# Reshaping a nanobody's interface with thioredoxin

The surface this nanobody covers on a thioredoxin from Eubacteriales spans two helices and the neighbouring edge of a β-sheet. It mixes glutamates and lysines with greasier phenylalanine, methionine and proline side chains.

Target sequence: MKILELTEQNFEQYVMHSEKPVIVDFYAPWCAPCKSMAPVLEELSSEHPDCPIGKVNVDEYPNLAREFQVMSVPTFFLIKNGKPEKRVTGAVKKSELEKWCIQAES

Starting nanobody: QVQLVESGGGLVQPGGSLRLSCAASRSILSFSRVGWYRQAPGKERESVASHWLLSTTYYADSVKGRFTISRDNAKNTVYLQMNSLKPEDTAVYYCTTITIASMEESWGQGTQVTVSS

Structure prediction before any mutation:
């Protein structure tokens, strides 16, 4: 499963209107911790198809980052039924994000 | 915490217009996203229009060109102007808000819109 590049134009439909819980990764191309997370997110995405993952390039969409008050990258949100449920800043272990997917299904 | 009160619903003929209002109990500038959802009998709730404070406005394909979301910051009120109404627009309309900083979501109790001859 591919991780979707989120934009101002598709964020509403793919994140806010999703019937599945969505992890949103706010990242920047220059961010080394963000790059280290990429293989973790690919693995998580393939293992949990019921928990899609999207990513937002904060350099390209700074207003979207400001809406979510993202002050540093990476920052992750869990959004379920159009409501932000969890957030965490910084590189994290796969198991931390995996817990989000599992708990959202319960 | 936040109260949202919808008004402006009612019975209208096809082709008519209505303006829904959503009065908020605090400044609407404090909300990251405001929106309108609707639910027709026997159907799932669907997003009609939404507005993010710093970014974009969304409209469902079924209402594009006919509905307009707007706000009056001085009155702490969000509006949905509905023109060229069709029987398919018959539903209960709900106002919603999200504040990202506090991860809060609020919903109004809904206002009925009926489009019928």
């Amino acid at each position: 499963m591919k991780i979707l590049e989120l934009t101002e134009q598709n964020f509403e439909q793919y994140v806010m209107h999703s019937e599945k819980p969505v992890i949103v990764d706010f990242y920047a191309p220059w961010c080394a911790p963000c790059k280290s997370m990429a293989p973790v997110l690919e693995e998580l995405s393939s293992e949990h198809p019921d928990c899609p993952i999207g990513k937002v390039n904060v350099d390209e969409y700074p207003n979207l980052a400001r809406e979510f008050q993202v002050m540093s990258v990476p920052t992750f949100f869990l959004i379920k039924n159009g409501k932000p449920e969890k957030r965490v800043t910084g590189a994290v272990k796969k198991s931390e994000l995996e817990k989000w997917c599992i708990q959202a299904e319960s | 915490q936040v109260q949202l009160v919808e008004s402006g619903g009612g019975l209208v003929q096809p082709g008519g217009s209505l303006r829904l209002s959503c009065a908020a109990s605090r400044s609407i500038l404090s909300f990251s996203r405001v929106g309108w959802y609707r639910q027709a009998p026997g159907k799932e709730r669907e997003s009609v229009a939404s507005h993010w404070l710093l970014s974009t406005t969304y409209y469902a394909d079924s209402v594009k060109g006919r509905f307009t979301i707007s706000r009056d910051n001085a009155k702490n009120t969000v509006y949905l102007q509905m023109n060229s109404l069709k029987p398919e627009d018959t539903a209960v309309y709900y106002c919603t808000t999200i504040t990202i900083a506090s991860m809060e979501e609020s919903w109004g109790q809904g206002t009925q819109v009926t489009v019928s001859s």

Residues are numbered sequentially along each chain, without an antibody numbering scheme. All structures and binding effects here are computed estimates that only experiments could confirm.

At the start, the binder's CDR2 lies across the target's helices, from Glu8, Glu12 and His17 to Glu67. Arg33 in CDR1 pairs with target Glu12, and CDR3 rests on the strand around target Pro84. Each mutant is built on and compared with the incumbent, the best design so far.

## CDR2 and the two helices

S50L replaces a CDR2 serine that hydrogen-bonds to target Glu12. After this replacement, the binder is predicted to hold on far more loosely than the incumbent does. No reliable pose emerges. With binder Arg33 also tied to that glutamate, the likely problem is a greasy group crowding a polar cluster.

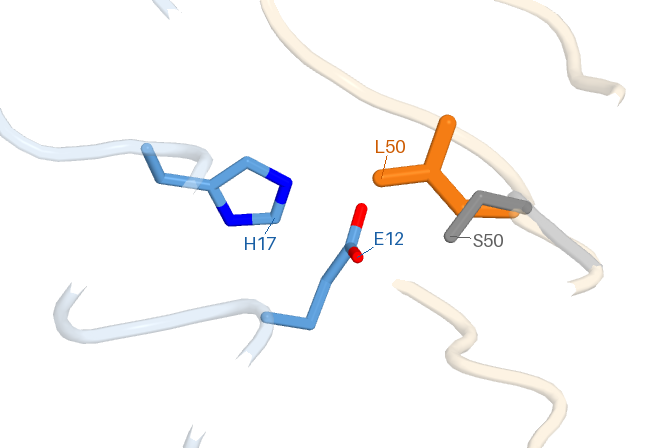
S50L, laid onto the earlier pose, near target Glu12 and His17, with the old side chain gray, the new one orange and target residues blue. Dashes in these pictures mark polar contacts in a single prediction; the text follows the consensus of the predictions, so the two can differ.

W52N/S55N/T56N alters much of CDR2. Trp52 lies against target Phe11, Met16, Glu67 and Phe68 and hydrogen-bonds to Glu12, while Ser55 and Thr56 touch target Glu8, the serine also bonding to Glu67. The modelled complex shows severely impaired binding, with no trustworthy arrangement. Losing the large indole is a plausible cause, though the replacements cannot be separated.

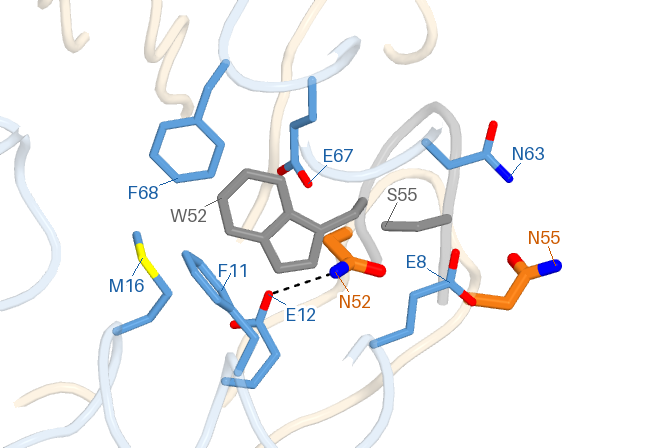
W52N and S55N with target Glu8, Phe11, Glu12, Met16, Glu67 and Phe68.

L53N/L54N/S55H changes the CDR2 tip, whose backbone hydrogen-bonds to target Glu67 and Asn63, with Leu54 leaning on target Arg66. The thing to know is that it weakens the predicted interaction. The asparagines only graze the target, His55 finds no stable partner, and Thr56 lets go of target Glu8. Even backbone bonds seem to depend on the side chains that position the loop.

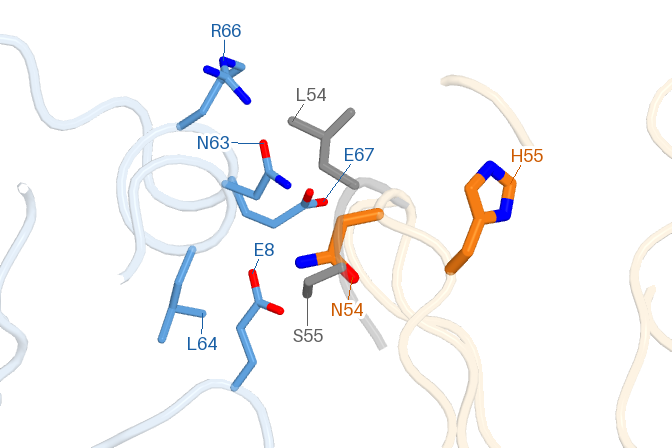
L54N and S55H with target Glu8, Asn63, Leu64, Arg66 and Glu67.

W52Y/L54T/M103F replaces the tryptophan between the helices, the leucine by target Arg66, and a CDR3 methionine lying along target Pro84, Glu85 and Lys86. When it is applied, binding is expected to weaken sharply. The binder has no dependable placement. Smaller, more polar residues at 52 and 54 may fill the surface poorly, but Phe103 could share the blame.

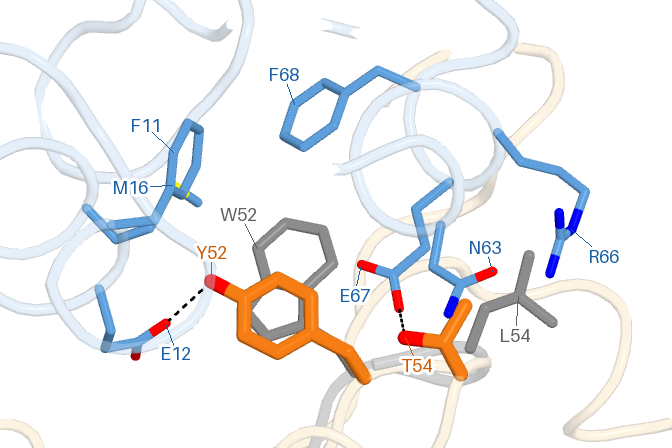
W52Y and L54T with target Phe11, Glu12, Met16, Arg66, Glu67 and Phe68.

Y58L removes a CDR2 ring that rests against target Glu12 and His17. I'd call it a heavy loser for predicted binding. The model settles on no convincing pose, suggesting that this arrangement of the binder relies on the flat ring beside the histidine.

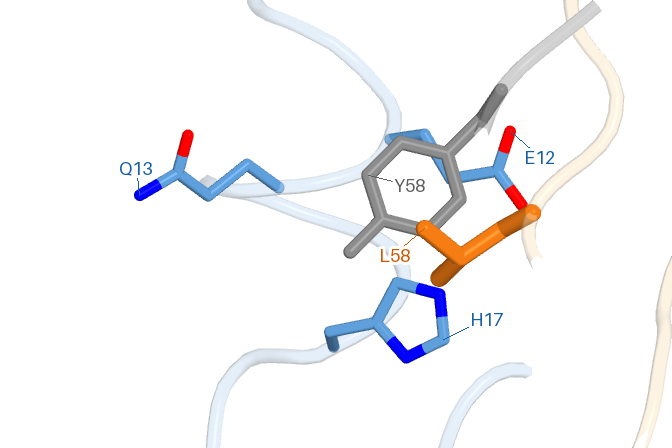
Y58L with target Glu12, Gln13 and His17.

Y58R swaps the same ring, beside target Glu12 and His17, for a positive charge. The binder is predicted to grip far more loosely than the incumbent does. Its placement is uncertain, so no salt bridge can be claimed. A nearby glutamate is apparently not reason enough to introduce arginine.

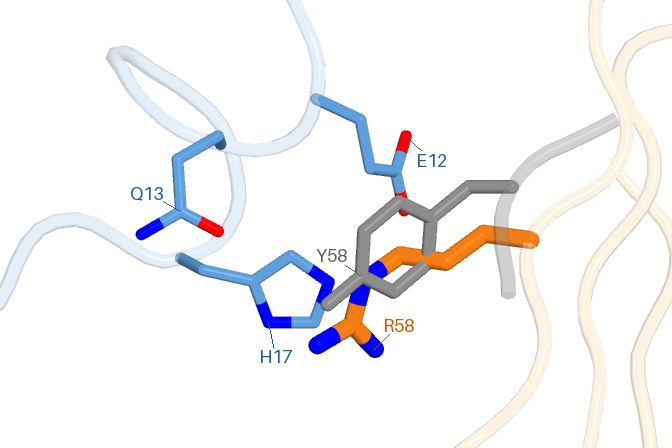
Y58R with target Glu12, Gln13 and His17.

L54V shortens the leucine that touches target Arg66 and Glu67. Following this replacement, the computed complex shows greatly impaired binding. No credible pose remains to inspect, but valine may be too short to reach the hydrocarbon stems of those charged side chains.

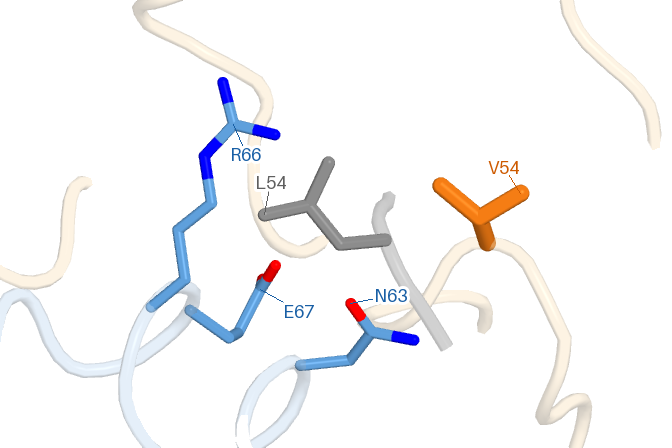
L54V with target Asn63, Arg66 and Glu67.

## CDR3, the sheet edge and the CDR2 tip

M103Y replaces the flexible CDR3 side chain lying along target Pro84, Glu85 and Lys86. It weakens the predicted interaction. The tyrosine keeps target Pro84 and Glu85 but trades Lys86 for Arg87. A rigid ring perhaps follows this strand less well than methionine does.

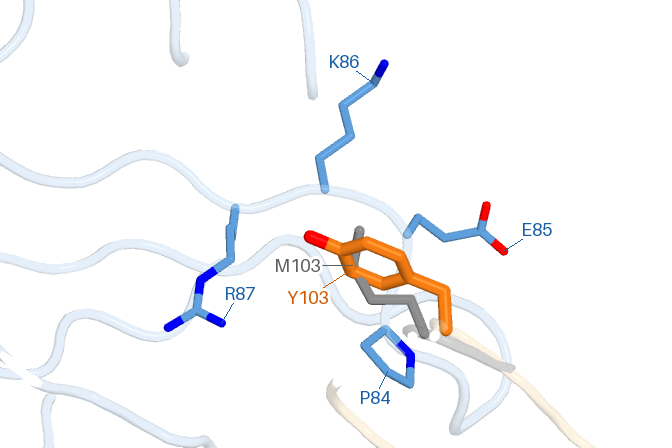
M103Y with target Pro84, Glu85, Lys86 and Arg87.

S32G/L54F/I100P touches every CDR. Ser32 brushes target Glu67, Leu54 leans on target Arg66 and Glu67, and Ile100 meets target Phe68, Phe77 and Pro84. When it is applied, predicted binding stays about the same. Gly32 remains peripheral, while Phe54 keeps the backbone bonds and adds packing against target Asn63. Pro100 retains only target Phe68, and binder Ala101 picks up target Gln69. Gains and losses may cancel, and the incumbent stays.

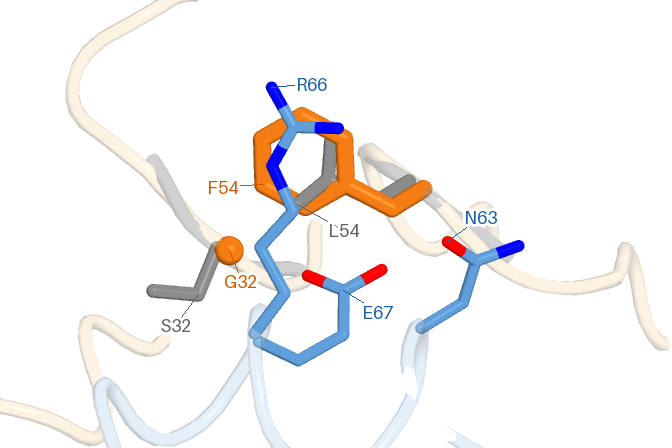
L54F and S32G with target Asn63, Arg66 and Glu67.

M103L again changes the methionine over target Pro84, Glu85 and Lys86. I'd call it neutral for predicted binding, so it is not kept. Leucine gives up target Glu85 and gains Phe77, suggesting that another aliphatic side chain of similar size can do this job.

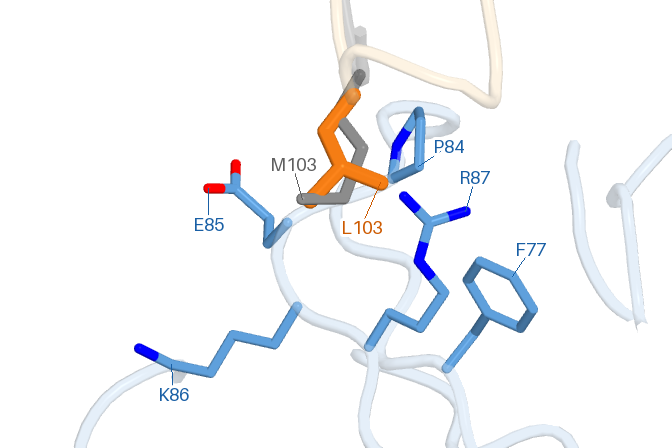
M103L with target Phe77, Pro84, Glu85, Lys86 and Arg87.

## Positions 33 and 50

R33F/S50L/S55T removes Arg33's salt bridge and Ser50's hydrogen bond to target Glu12, along with the arginine's contact with target Met16. It also adds a methyl group to Ser55, which touches target Glu8 and Glu67. After these replacements, the binder is predicted to hold on more tightly, and this mutant becomes the incumbent.

The pose shifts. Phe33 lies against target Lys83 and Pro84, Leu50 meets target Gly82, and Thr55 keeps a backbone bond to target Glu67. Trp52 loses its bond to target Glu12 but reaches Ile79 and Pro84, Leu53 gains target Gln69, and framework Ser47 leaves target His17. The binder seems to exchange a polar anchor for nonpolar contact near the sheet. No single replacement can take the credit, but S50L, so damaging alone, clearly depends on its context.

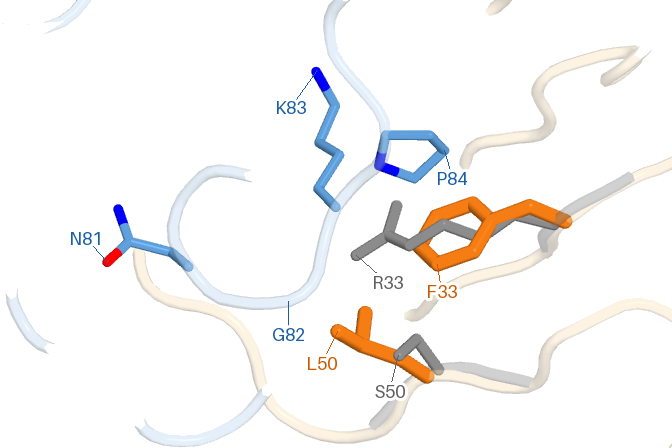
R33F and S50L, with the old binder laid onto the new pose, near target Asn81, Gly82, Lys83 and Pro84.

F33R/L50G/Y58F replaces the residues touching target Gly82, Lys83 and Pro84, and strips the hydroxyl from the ring beside target His17. The modelled complex shows impaired binding. The pose shifts again: Arg33 and Trp52 rejoin target Glu12, Gly50 scarcely reaches it, and Phe58 lies against target Glu12 and His17. Ser47 regains that histidine, while Trp52 loses target Ile79 and Pro84. The restored salt bridge apparently does not repay the lost packing.

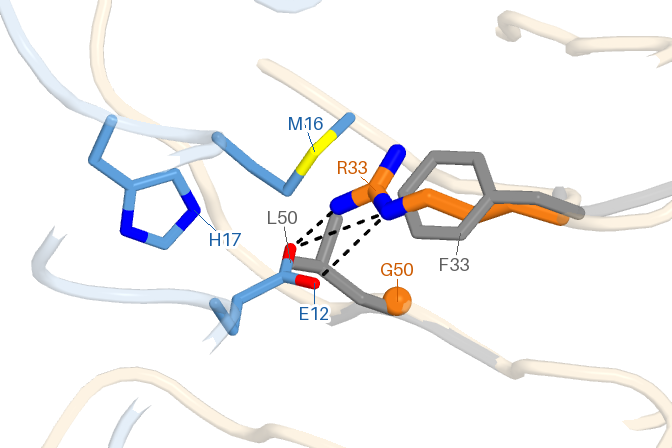
F33R and L50G, with the old binder laid onto the new pose, near target Glu12, Met16 and His17.

F33Y adds a hydroxyl to the ring against target Lys83 and Pro84. The addition greatly weakens the predicted interaction. Tyr33 keeps those partners and Trp52 gains target Gly82, but Leu54 leaves target Arg66, and Thr55 and Thr56 lose their backbone bonds to target Glu67. Accommodating the hydroxyl may pull CDR2 out of register, although the local contacts do not explain so large a drop.

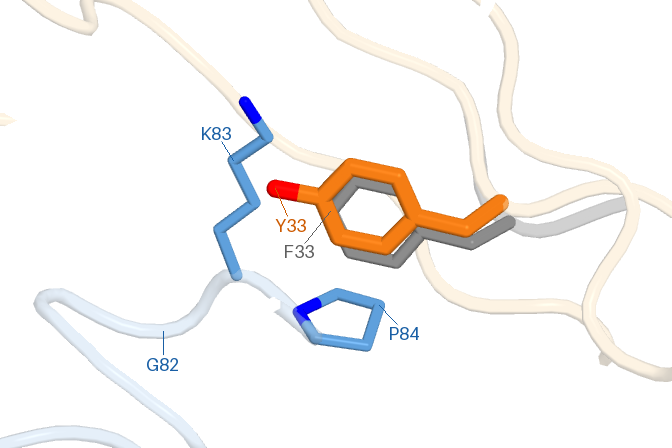
F33Y with target Gly82, Lys83 and Pro84.

## CDR2 around target Glu67 and Met16

T56L changes a threonine that now touches target Met16 and bonds through its backbone to target Glu67. When it is applied, binding is expected to strengthen, making this the new incumbent. Leu56 keeps the bond and settles against target Phe11 and Glu67. Trp52 gains target Glu67 and Tyr58 gains target Met16, though Ile100 loses target Phe68. The larger nonpolar side chain probably fills the space between the helices better.

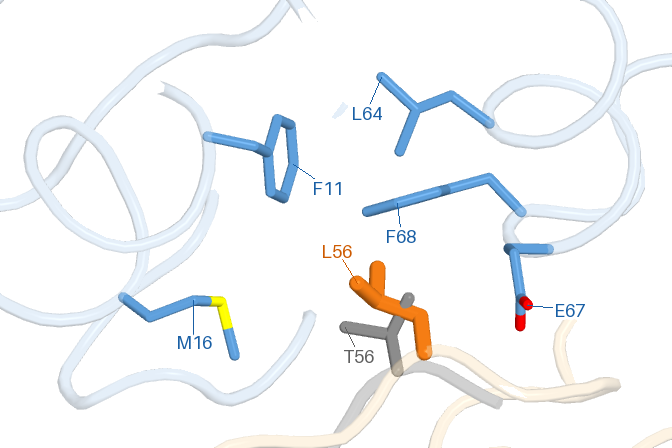
T56L with target Phe11, Met16, Leu64, Glu67 and Phe68.

L56N puts an amide of similar size in place of the leucine against target Phe11 and Glu67. I'd call it a loser for predicted binding. Asn56 adds a hydrogen bond to target Glu67 and Ile100 recovers target Phe68, but contact with target Phe11 disappears, as does Thr55's side-chain bond to the glutamate. The amide seems merely to displace an existing bond while sacrificing hydrophobic contact.

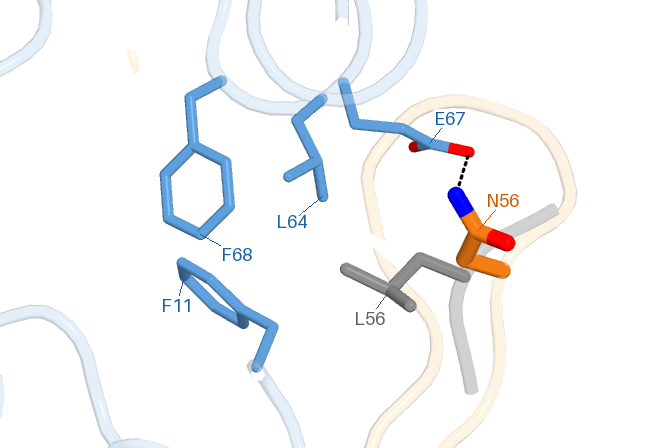
L56N with target Phe11, Leu64, Glu67 and Phe68.

T55G removes a side chain that, like its backbone, hydrogen-bonds to target Glu67. The binder is predicted to hold on far more loosely than the incumbent does. Gly55 keeps only the backbone bond, Trp52 loses target Ile79, and Leu53 loses packing against the glutamate. The missing hydroxyl and a floppier loop probably both contribute.

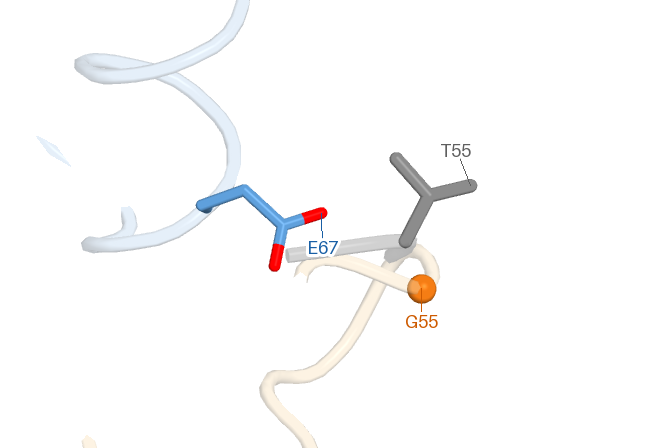
T55G with target Glu67.

L54I moves the branch point of the side chain against target Arg66 and Glu67. Following this replacement, the computed complex shows essentially unchanged binding, and leucine stays. Isoleucine preserves the packing and the backbone bond. Set beside valine, this hints that size matters more than branching, though valine was tried in the earlier pose.

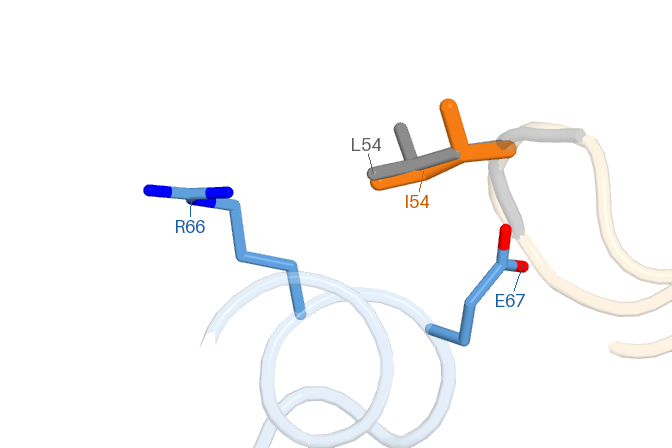
L54I with target Arg66 and Glu67.

F31H/L56N/T96E replaces a CDR1 ring that skims target Gln69, the leucine against target Phe11 and Glu67, and a CDR3 threonine with no lasting target contact. The combination weakens the predicted interaction. His31 remains marginal and Glu96 forms a salt bridge with target Lys83, but Asn56 only grazes target Glu67. Since L56N is unfavorable alone, it is the likeliest cause, and the new bridge does not rescue it.

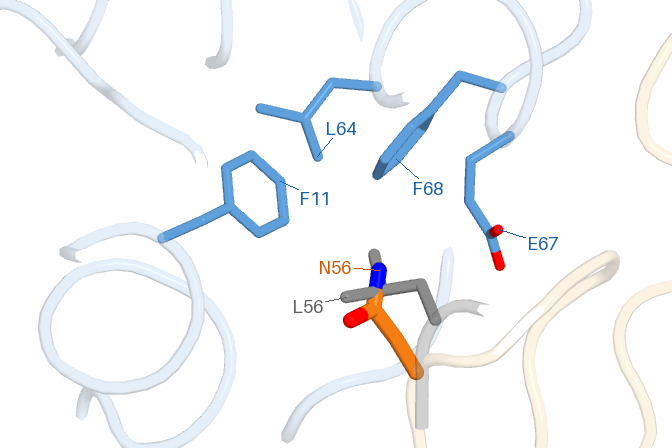
L56N with target Phe11, Leu64, Glu67 and Phe68.

Y58L replaces the tyrosine that now rests against target Met16 and His17. In this background, binding is expected to strengthen, and the mutant becomes the incumbent. Leu58 touches target Glu12, Met16 and Gly82. Trp52 gains target Lys83 and a hydrogen bond to the backbone of target Gly82. Leu56 trades target Phe11 for Met16, and Leu53 loses packing against target Glu67. The same replacement was very costly in the starting design. With the binder shifted, the smaller side chain probably lets CDR2 sit closer to the target's Gly82 loop.

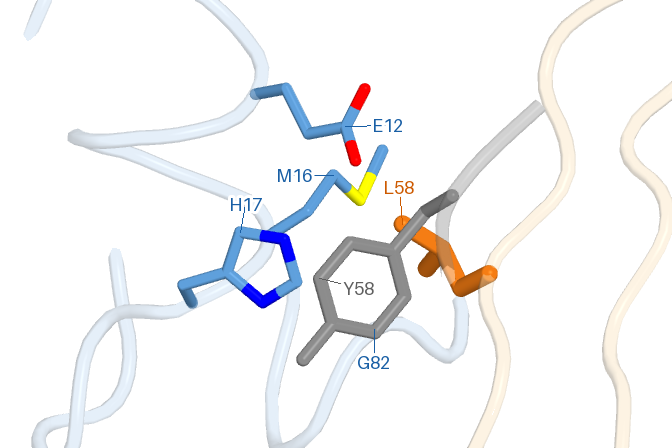
Y58L with target Glu12, Met16, His17 and Gly82.

## What this thioredoxin wants from a binder

The best design carries R33F/S50L/S55T/T56L/Y58L. It is predicted to bind far better than the starting nanobody, through a confidently modelled interface.

Final nanobody: QVQLVESGGGLVQPGGSLRLSCAASRSILSFSFVGWYRQAPGKERESVALHWLLTLTLYADSVKGRFTISRDNAKNTVYLQMNSLKPEDTAVYYCTTITIASMEESWGQGTQVTVSS

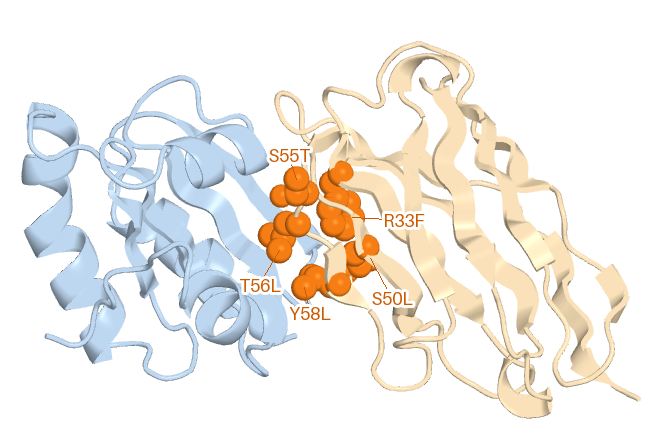
The whole final complex, with the target pale blue, the binder pale orange and side chains that differ from the start as orange spheres.

The predictions favor a largely hydrophobic binder face. Trp52 sits at its centre, spanning target Met16, Phe68, Ile79 and Pro84, and both mutants that replace it fare very badly, though each carries other changes. Around it they favor phenylalanine at 33 against target Lys83 and Pro84, leucine at 50 by target Gly82, and leucines at 56 and 58 over target Met16.

The main polar anchor is target Glu67, held by the backbone of binder residues 53 to 56 and by the Thr55 side chain. Position 54 suits leucine or isoleucine against target Arg66. In CDR3, Ile98 and Ile100 cover target Pro84, position 103 suits methionine or leucine, and Glu105 pairs with target Lys83.

The predictions argue against tyrosine at 33 or 103, valine at 54, glycine at 55, asparagine at 56, and giving up nonpolar contact to gain a salt bridge. The leucines at 50 and 58 are favored only in the shifted pose, so a replacement that fails in one arrangement deserves another look when the binder moves.